The target is the CRISPR type III-B/RAMP module-associated protein Cmr5 from Thermofilum sp.

Target sequence: MDPVRRAVEDFSKLQNLIAQGIESGILDEDMGQSFRARARSVLSMIEDVGLVPALSFCFARATKSTYNRVVSAWQKGWGAEAQRERGKKMIGKEEGGYAFYLFLVLSYLRELGILKKDPAQPVEALGELVDVQVLAAKLLTPYCIQLKKLAEAVYTREKPGGE

Starting minibinder sequence: DFEAYLRRYARLILENIDDREALERIFREFAENAPEFEPGTMEYVVFDDGTTVIFFLDENGNLVVFVDSDDDSRRFRYRPPR

Structure prediction before any mutation:
Amino acid sequence: MDPVRRAVEDFSKLQNLIAQGIESGILDEDMGQSFRARARSVLSMIEDVGLVPALSFCFARATKSTYNRVVSAWQKGWGAEAQRERGKKMIGKEEGGYAFYLFLVLSYLRELGILKKDPAQPVEALGELVDVQVLAAKLLTPYCIQLKKLAEAVYTREKPGGE
Amino acid sequence: DFEAYLRRYARLILENIDDREALERIFREFAENAPEFEPGTMEYVVFDDGTTVIFFLDENGNLVVFVDSDDDSRRFRYRPPR
Repeated sequence: MDPVRRAVEDFSKLQNLIAQGIESGILDEDMGQSFRARARSVLSMIEDVGLVPALSFCFARATKSTYNRVVSAWQKGWGAEAQRERGKKMIGKEEGGYAFYLFLVLSYLRELGILKKDPAQPVEALGELVDVQVLAAKLLTPYCIQLKKLAEAVYTREKPGGE
Repeated sequence: DFEAYLRRYARLILENIDDREALERIFREFAENAPEFEPGTMEYVVFDDGTTVIFFLDENGNLVVFVDSDDDSRRFRYRPPR
């Protein structure tokens, strides 16, 4: 598995999905910058606190509701939510950033075959990863570094008055 | 009560984020006075703007602090002198 190729493919899809979600009013307009922030910080957390604690933190910050919405959008697009049939709240940038990041990481570990559980079920997935945290974190590193570089290149923070 | 302790120190860290000498003093005071902070424990405080301050005590007793915000992220490691 080429982690760089996979990160480029995943980031391209993510970028389109975020743009569509923002255009539809479902995602906060700063969702890309939120993902960039998570891509810059979470790998350091993994290195210092371990894979499962760091990803569990991501799930807690994402919330179950937001995570499920992000997973559904990744699989099916924003179609049903774009209709606003259910009066759903906009996905906040912090929750969304953690949710997208967590899902991409779990999906990559699933693609490697390290994770057998469904990334849509993050508690079960994290439970499975407990016994392989060190190996999984090592294999994740080049994928996460590439996501970070792409997010830094695409989602800049040079907005005037953005302080 | 421990939650209030975490929030107080998280606020102090944010107020002094660019002052290395102040941060070292804050980390020392936090590590010395934290009543229930066991190794391997990760705690965090979320602020209204979405900034999160994360406290982690590693297996060697070192305090690792992350400040995760949309604008920037910071990582600090404090090793108790003893």

Nothing here has been measured: all structures and binding effects are computational predictions.

The first trial evaluates valine in place of the binder's Phe56. This binder is predicted to bind more weakly than the starting design. Either side chain reaches from the second strand to the target's Val49, but the binder's Met42 shifts from that valine to the target's Pro53. The smaller side chain probably covers this hydrophobic spot less well, and the starting design remains the current lead.

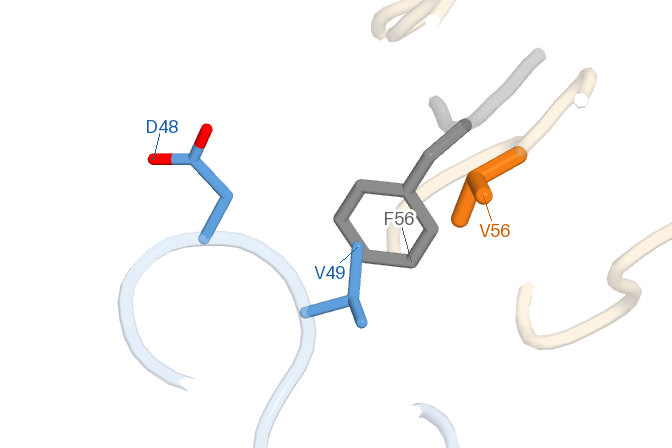
Valine (orange) in place of Phe56 (gray), with the target's Asp48 and Val49 in blue. In every panel, a dashed line is a polar contact in that particular model; the text counts only contacts that most of the models share.

With glutamine in place of Thr52, the binder is predicted to rank far below the current lead. On the second strand, threonine rests against the target's Phe57 and hydrogen-bonds to its Arg61. Glutamine bonds to the target's Arg61 and Tyr98 but leaves Phe57. Elsewhere, the binder's Val46, Ile54 and Asp68 lose their respective contacts with the target's Arg61, Met45 and Tyr98, suggesting that the longer side chain unsettles its neighbors.

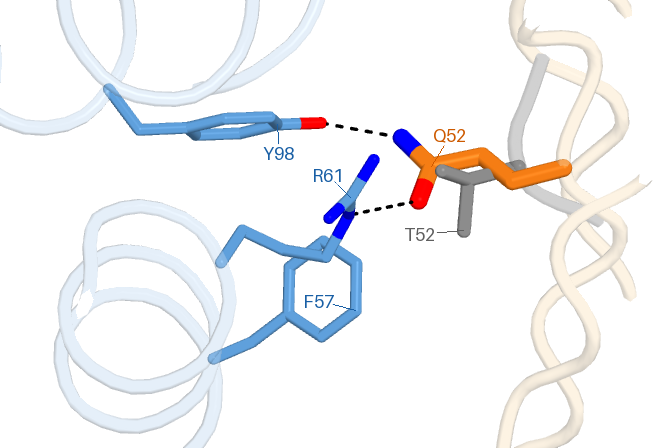
Glutamine in place of Thr52, with the target's Phe57, Arg61 and Tyr98.

With valine in place of Ile54 and glutamate in place of Asp72, predicted binding is maintained. Valine, on the second strand, still meets the target's Phe57 but no longer reaches its Met45. Neither acid at position 72 has a lasting contact with the target. Both changes seem tolerated, but neither is kept.

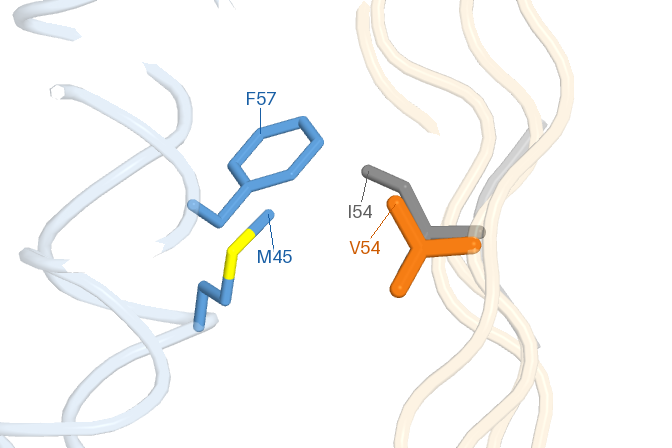
Valine in place of Ile54, with the target's Met45 and Phe57.

In the next trial, tryptophan in place of Asp71 leaves computed binding about the same. This loop aspartate only grazes the target's Arg157, whereas tryptophan makes a backbone hydrogen bond to it and lies against the target's Lys159 and Pro160. These residues near the chain's end may be too mobile to offer much grip. Asp71 stays.

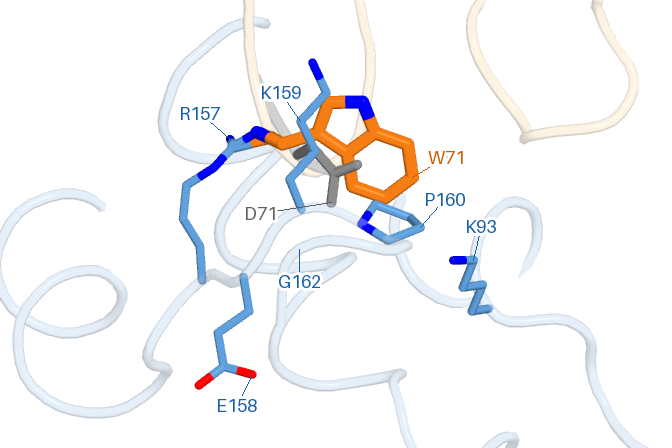
Tryptophan in place of Asp71, with target residues including Arg157, Lys159 and Pro160.

Phenylalanine in place of Ser73 is evaluated next. This binder is predicted to bind more strongly than the current lead. Serine, on the fourth strand, hardly reaches the target's Ser41, while the ring spreads across Ser41, Ser44 and Met45 on the target's helix. The binder's Met42 also picks up the target's Pro53. Burying more of the helix plausibly explains the gain, and this design becomes the current lead.

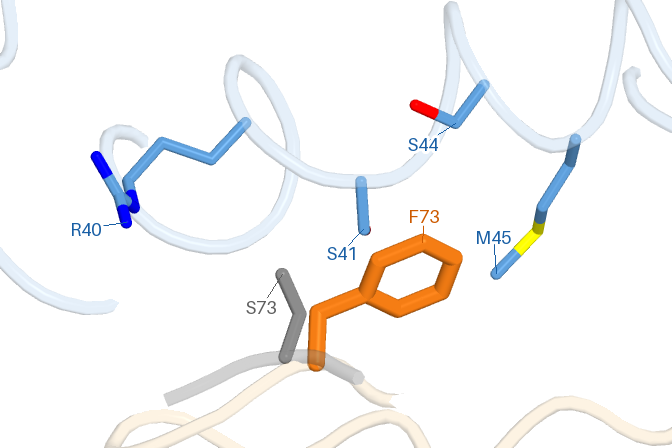
Phenylalanine in place of Ser73, with the target's Arg40, Ser41, Ser44 and Met45.

With tyrosine in place of Arg77, the binder is expected to rank alongside the current lead. A salt bridge from the fourth strand to the target's Asp48 gives way to a hydrogen bond and packing with the same residue, and the binder's Arg75 settles against the target's Ser44. The trade appears even, and Arg77 is retained.

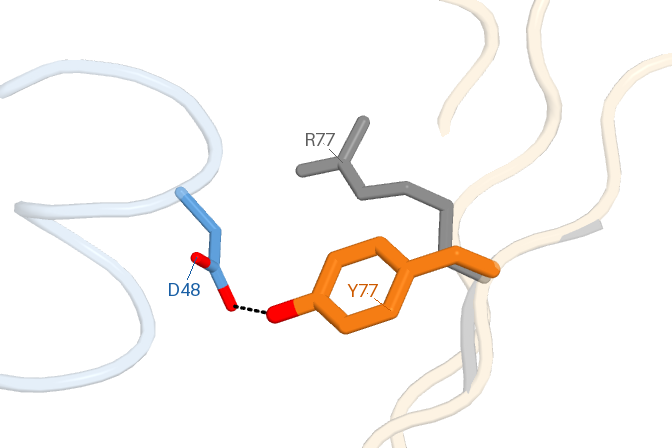
Tyrosine in place of Arg77, with the target's Asp48.

With arginine in place of Asp70, modelled binding is sharply reduced. The loop aspartate forms salt bridges with the target's Arg38 and Lys93, although it also sits near the target's Glu94. Arginine loses those bridges and brings its own positive charge close to Lys93. Repulsion is a likely cause of the drop, and the change is discarded.

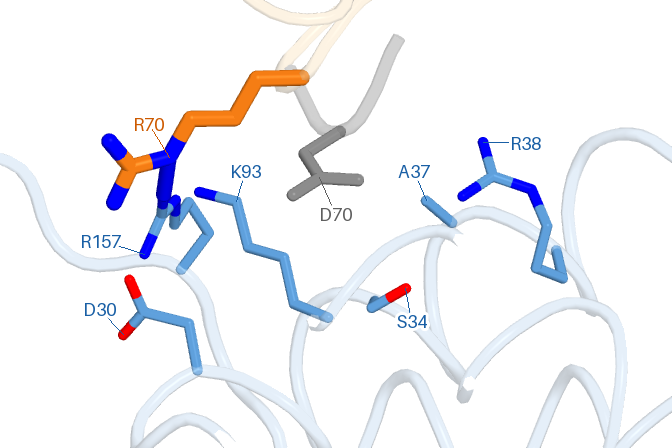
Arginine in place of Asp70, with target residues including Arg38, Lys93 and Arg157.

In the following trial, phenylalanine in place of Tyr44 boosts predicted binding. Both rings extend from the first strand to the target's Phe57, Ala60 and Arg61, so the contacts do not explain the difference. One possibility is that tyrosine's hydroxyl is costly to bury without a hydrogen-bond partner. Phe44 joins Phe73 in the current lead.

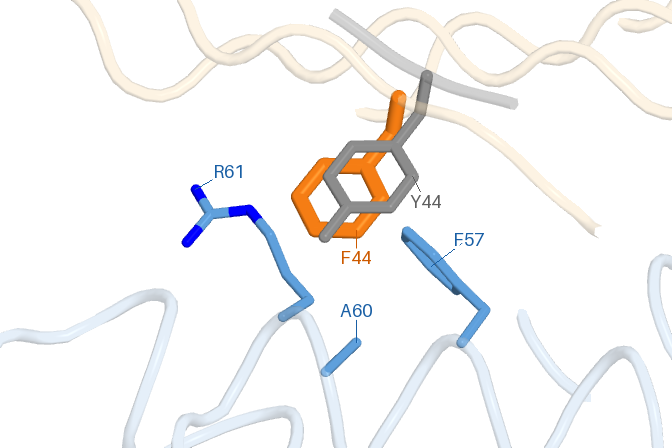
Phenylalanine in place of Tyr44, with the target's Phe57, Ala60 and Arg61.

Leucine in place of Phe73 gives a binder computed to bind more weakly than the current lead. Leucine touches the target's Ser41 but misses Ser44 and Met45. Taken with the earlier serine, this suggests that being hydrophobic is not enough, and that the position benefits from the ring's reach and breadth. Phe73 stays.

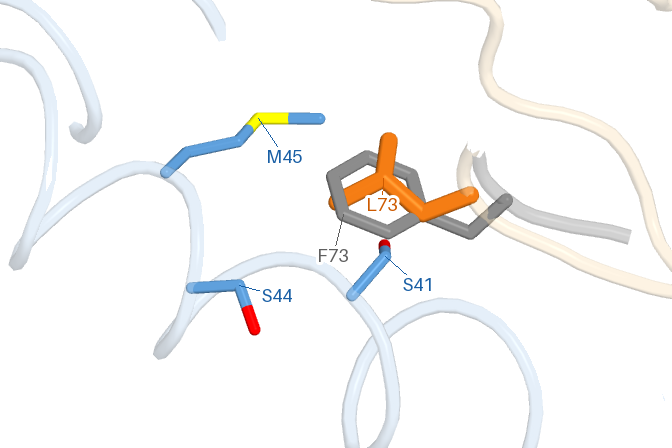
Leucine in place of Phe73, with the target's Ser41, Ser44 and Met45.

With proline in place of Ile54 and phenylalanine in place of Val64, the binder is predicted to rank above the current lead. Proline keeps the target's Phe57 but gives up its Met45, which the binder's Met42 now touches instead of Pro53. On the third strand, Phe64 covers the target's Asp48 as well as Val49, where valine reaches only Val49. The binder's Arg75 packs against the target's Ser44 instead of Asp48 and gains a salt bridge to its Glu47. Proline usually suits strands poorly, which makes it tempting to credit the ring, but neither change is tested alone. Both pass into the current lead.

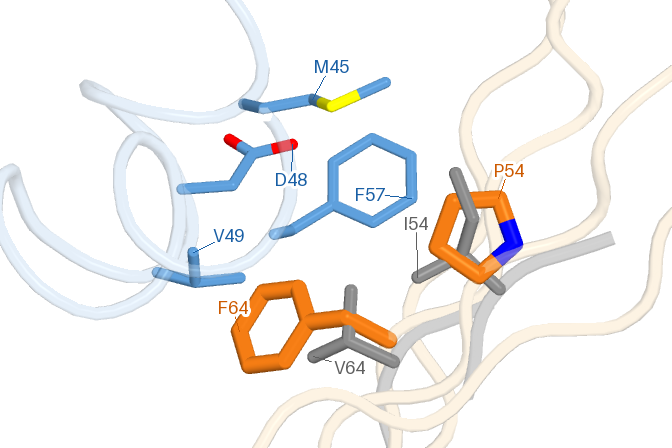
Proline in place of Ile54 and phenylalanine in place of Val64, with the target's Met45, Asp48, Val49 and Phe57.

With asparagine in place of Asp70, binding is expected to be maintained. The neutral amide replaces the salt bridges with a hydrogen bond to the target's Arg38 and contact with its Ser34. Relief from the target's like-charged Glu94 may offset the loss. This suggests that arginine's earlier penalty comes more from its positive charge than from the missing bridges. The current lead is unchanged.

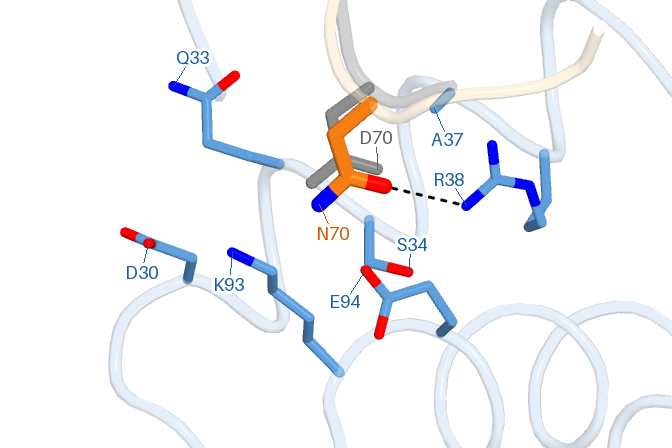
Asparagine in place of Asp70, with target residues including Ser34, Arg38, Lys93 and Glu94.

Together, tryptophan in place of Pro54 and tyrosine in place of Phe66 greatly reduce predicted binding. Tryptophan reaches the target's Met45 and Tyr98 in addition to Phe57. Tyrosine, on the third strand, keeps the target's Met45 and Asp48 and hydrogen-bonds to the latter, but loses Val49. Meanwhile, the binder's Met42, Phe44 and Arg75 part from the target's Met45, Arg61 and Glu47, respectively. The added bulk may wedge the surfaces apart, though either change could be responsible, and both are dropped.

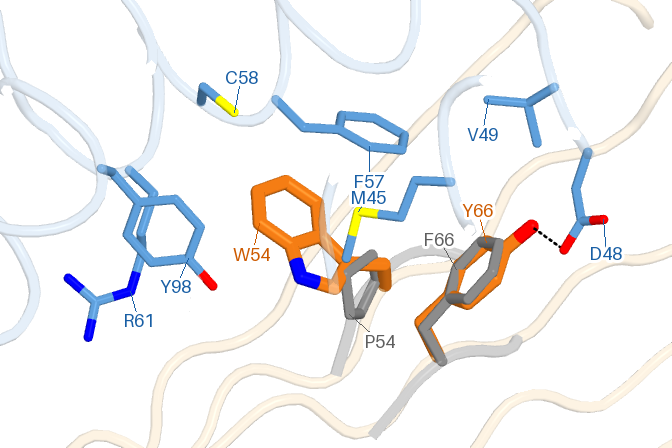
Tryptophan in place of Pro54 and tyrosine in place of Phe66, with target residues including Met45, Asp48, Val49, Phe57 and Tyr98.

Another trial evaluates leucine in place of Asp70. This binder is predicted to bind about as strongly as the current lead. Leucine forms no salt bridges but lies against the target's Gln33, Ser34 and Lys93, while the binder's Arg75 loses its bridge to the target's Glu47. Packing can apparently stand in for charge pairing in this loop. With nothing gained, Asp70 remains.

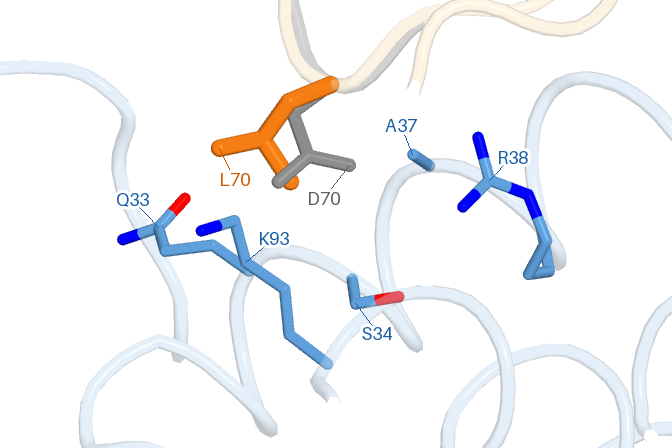
Leucine in place of Asp70, with the target's Gln33, Ser34, Ala37, Arg38 and Lys93.

With serine in place of Pro35, the binder is expected to rank level with the current lead. Neither residue engages the target consistently from this loop, which probably explains the indifference. The change is not carried forward.

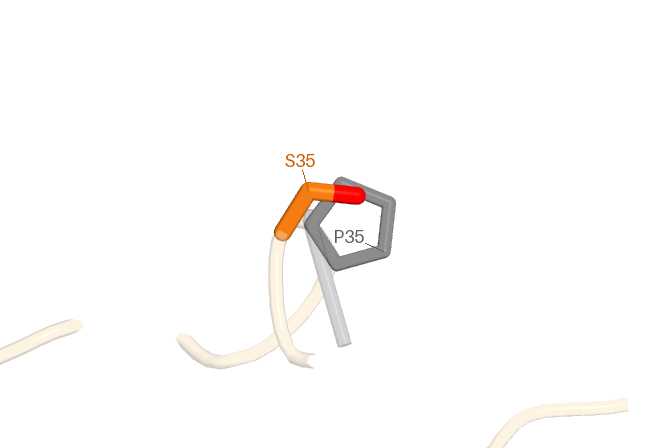
Serine in place of Pro35, with no target residue near enough to draw.

With tyrosine in place of Phe64, computed binding is maintained. Both rings sit against the target's Asp48 and Val49, and the hydroxyl adds no new contact. Either aromatic side chain seems to serve, and Phe64 is kept.

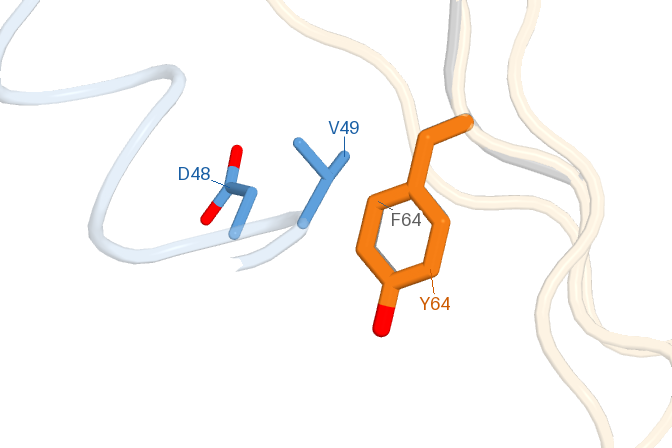
Tyrosine in place of Phe64, with the target's Asp48 and Val49.

The best design overall carries phenylalanine in place of each of Tyr44, Val64 and Ser73, and proline in place of Ile54. It is predicted to bind far better than the starting design, and its interface is modelled with confidence.

Final sequence: DFEAYLRRYARLILENIDDREALERIFREFAENAPEFEPGTMEFVVFDDGTTVPFFLDENGNLFVFVDSDDDFRRFRYRPPR

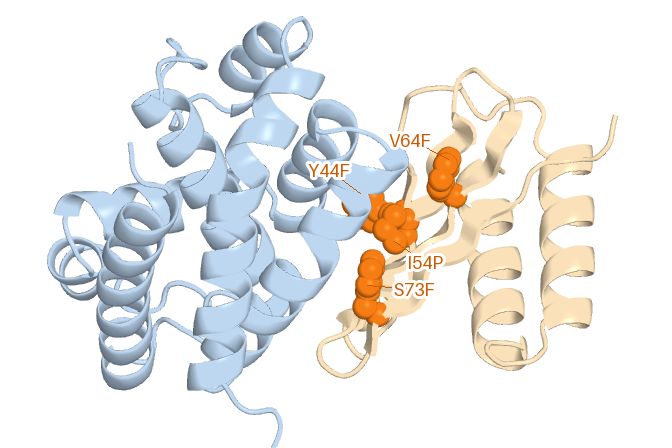
The final complex, with the target in pale blue, the binder in pale orange and the side chains that differ from the start as orange spheres.

Against this target, the predictions favor strands that lay hydrophobic side chains across the helical surface around the target's Met45, Val49 and Phe57. The binder's Phe44, Phe56, Phe64, Phe66 and Phe73 form much of that face, helped by Met42. Phenylalanine is preferred to tyrosine at 44, to valine at 56, and to serine or leucine at 73, while either phenylalanine or tyrosine suits 64. Compact residues appear to fit beside the target's Phe57: threonine at 52, which also hydrogen-bonds to the target's Arg61, and isoleucine, valine or proline at 54, the last seen only with an aromatic residue at 64.

Polar contacts surround this face. The binder's Asp68 pairs with the target's Arg38, and its Arg75 with the target's Glu47 and Asp48, although neither position is varied. Binder position 70 accepts aspartate, asparagine or leucine, and the changes tried at 35, 71, 72 and 77 make little predicted difference. The predictions argue most strongly against a positive charge at 70, the longer glutamine at 52, and tryptophan at 54 combined with tyrosine at 66.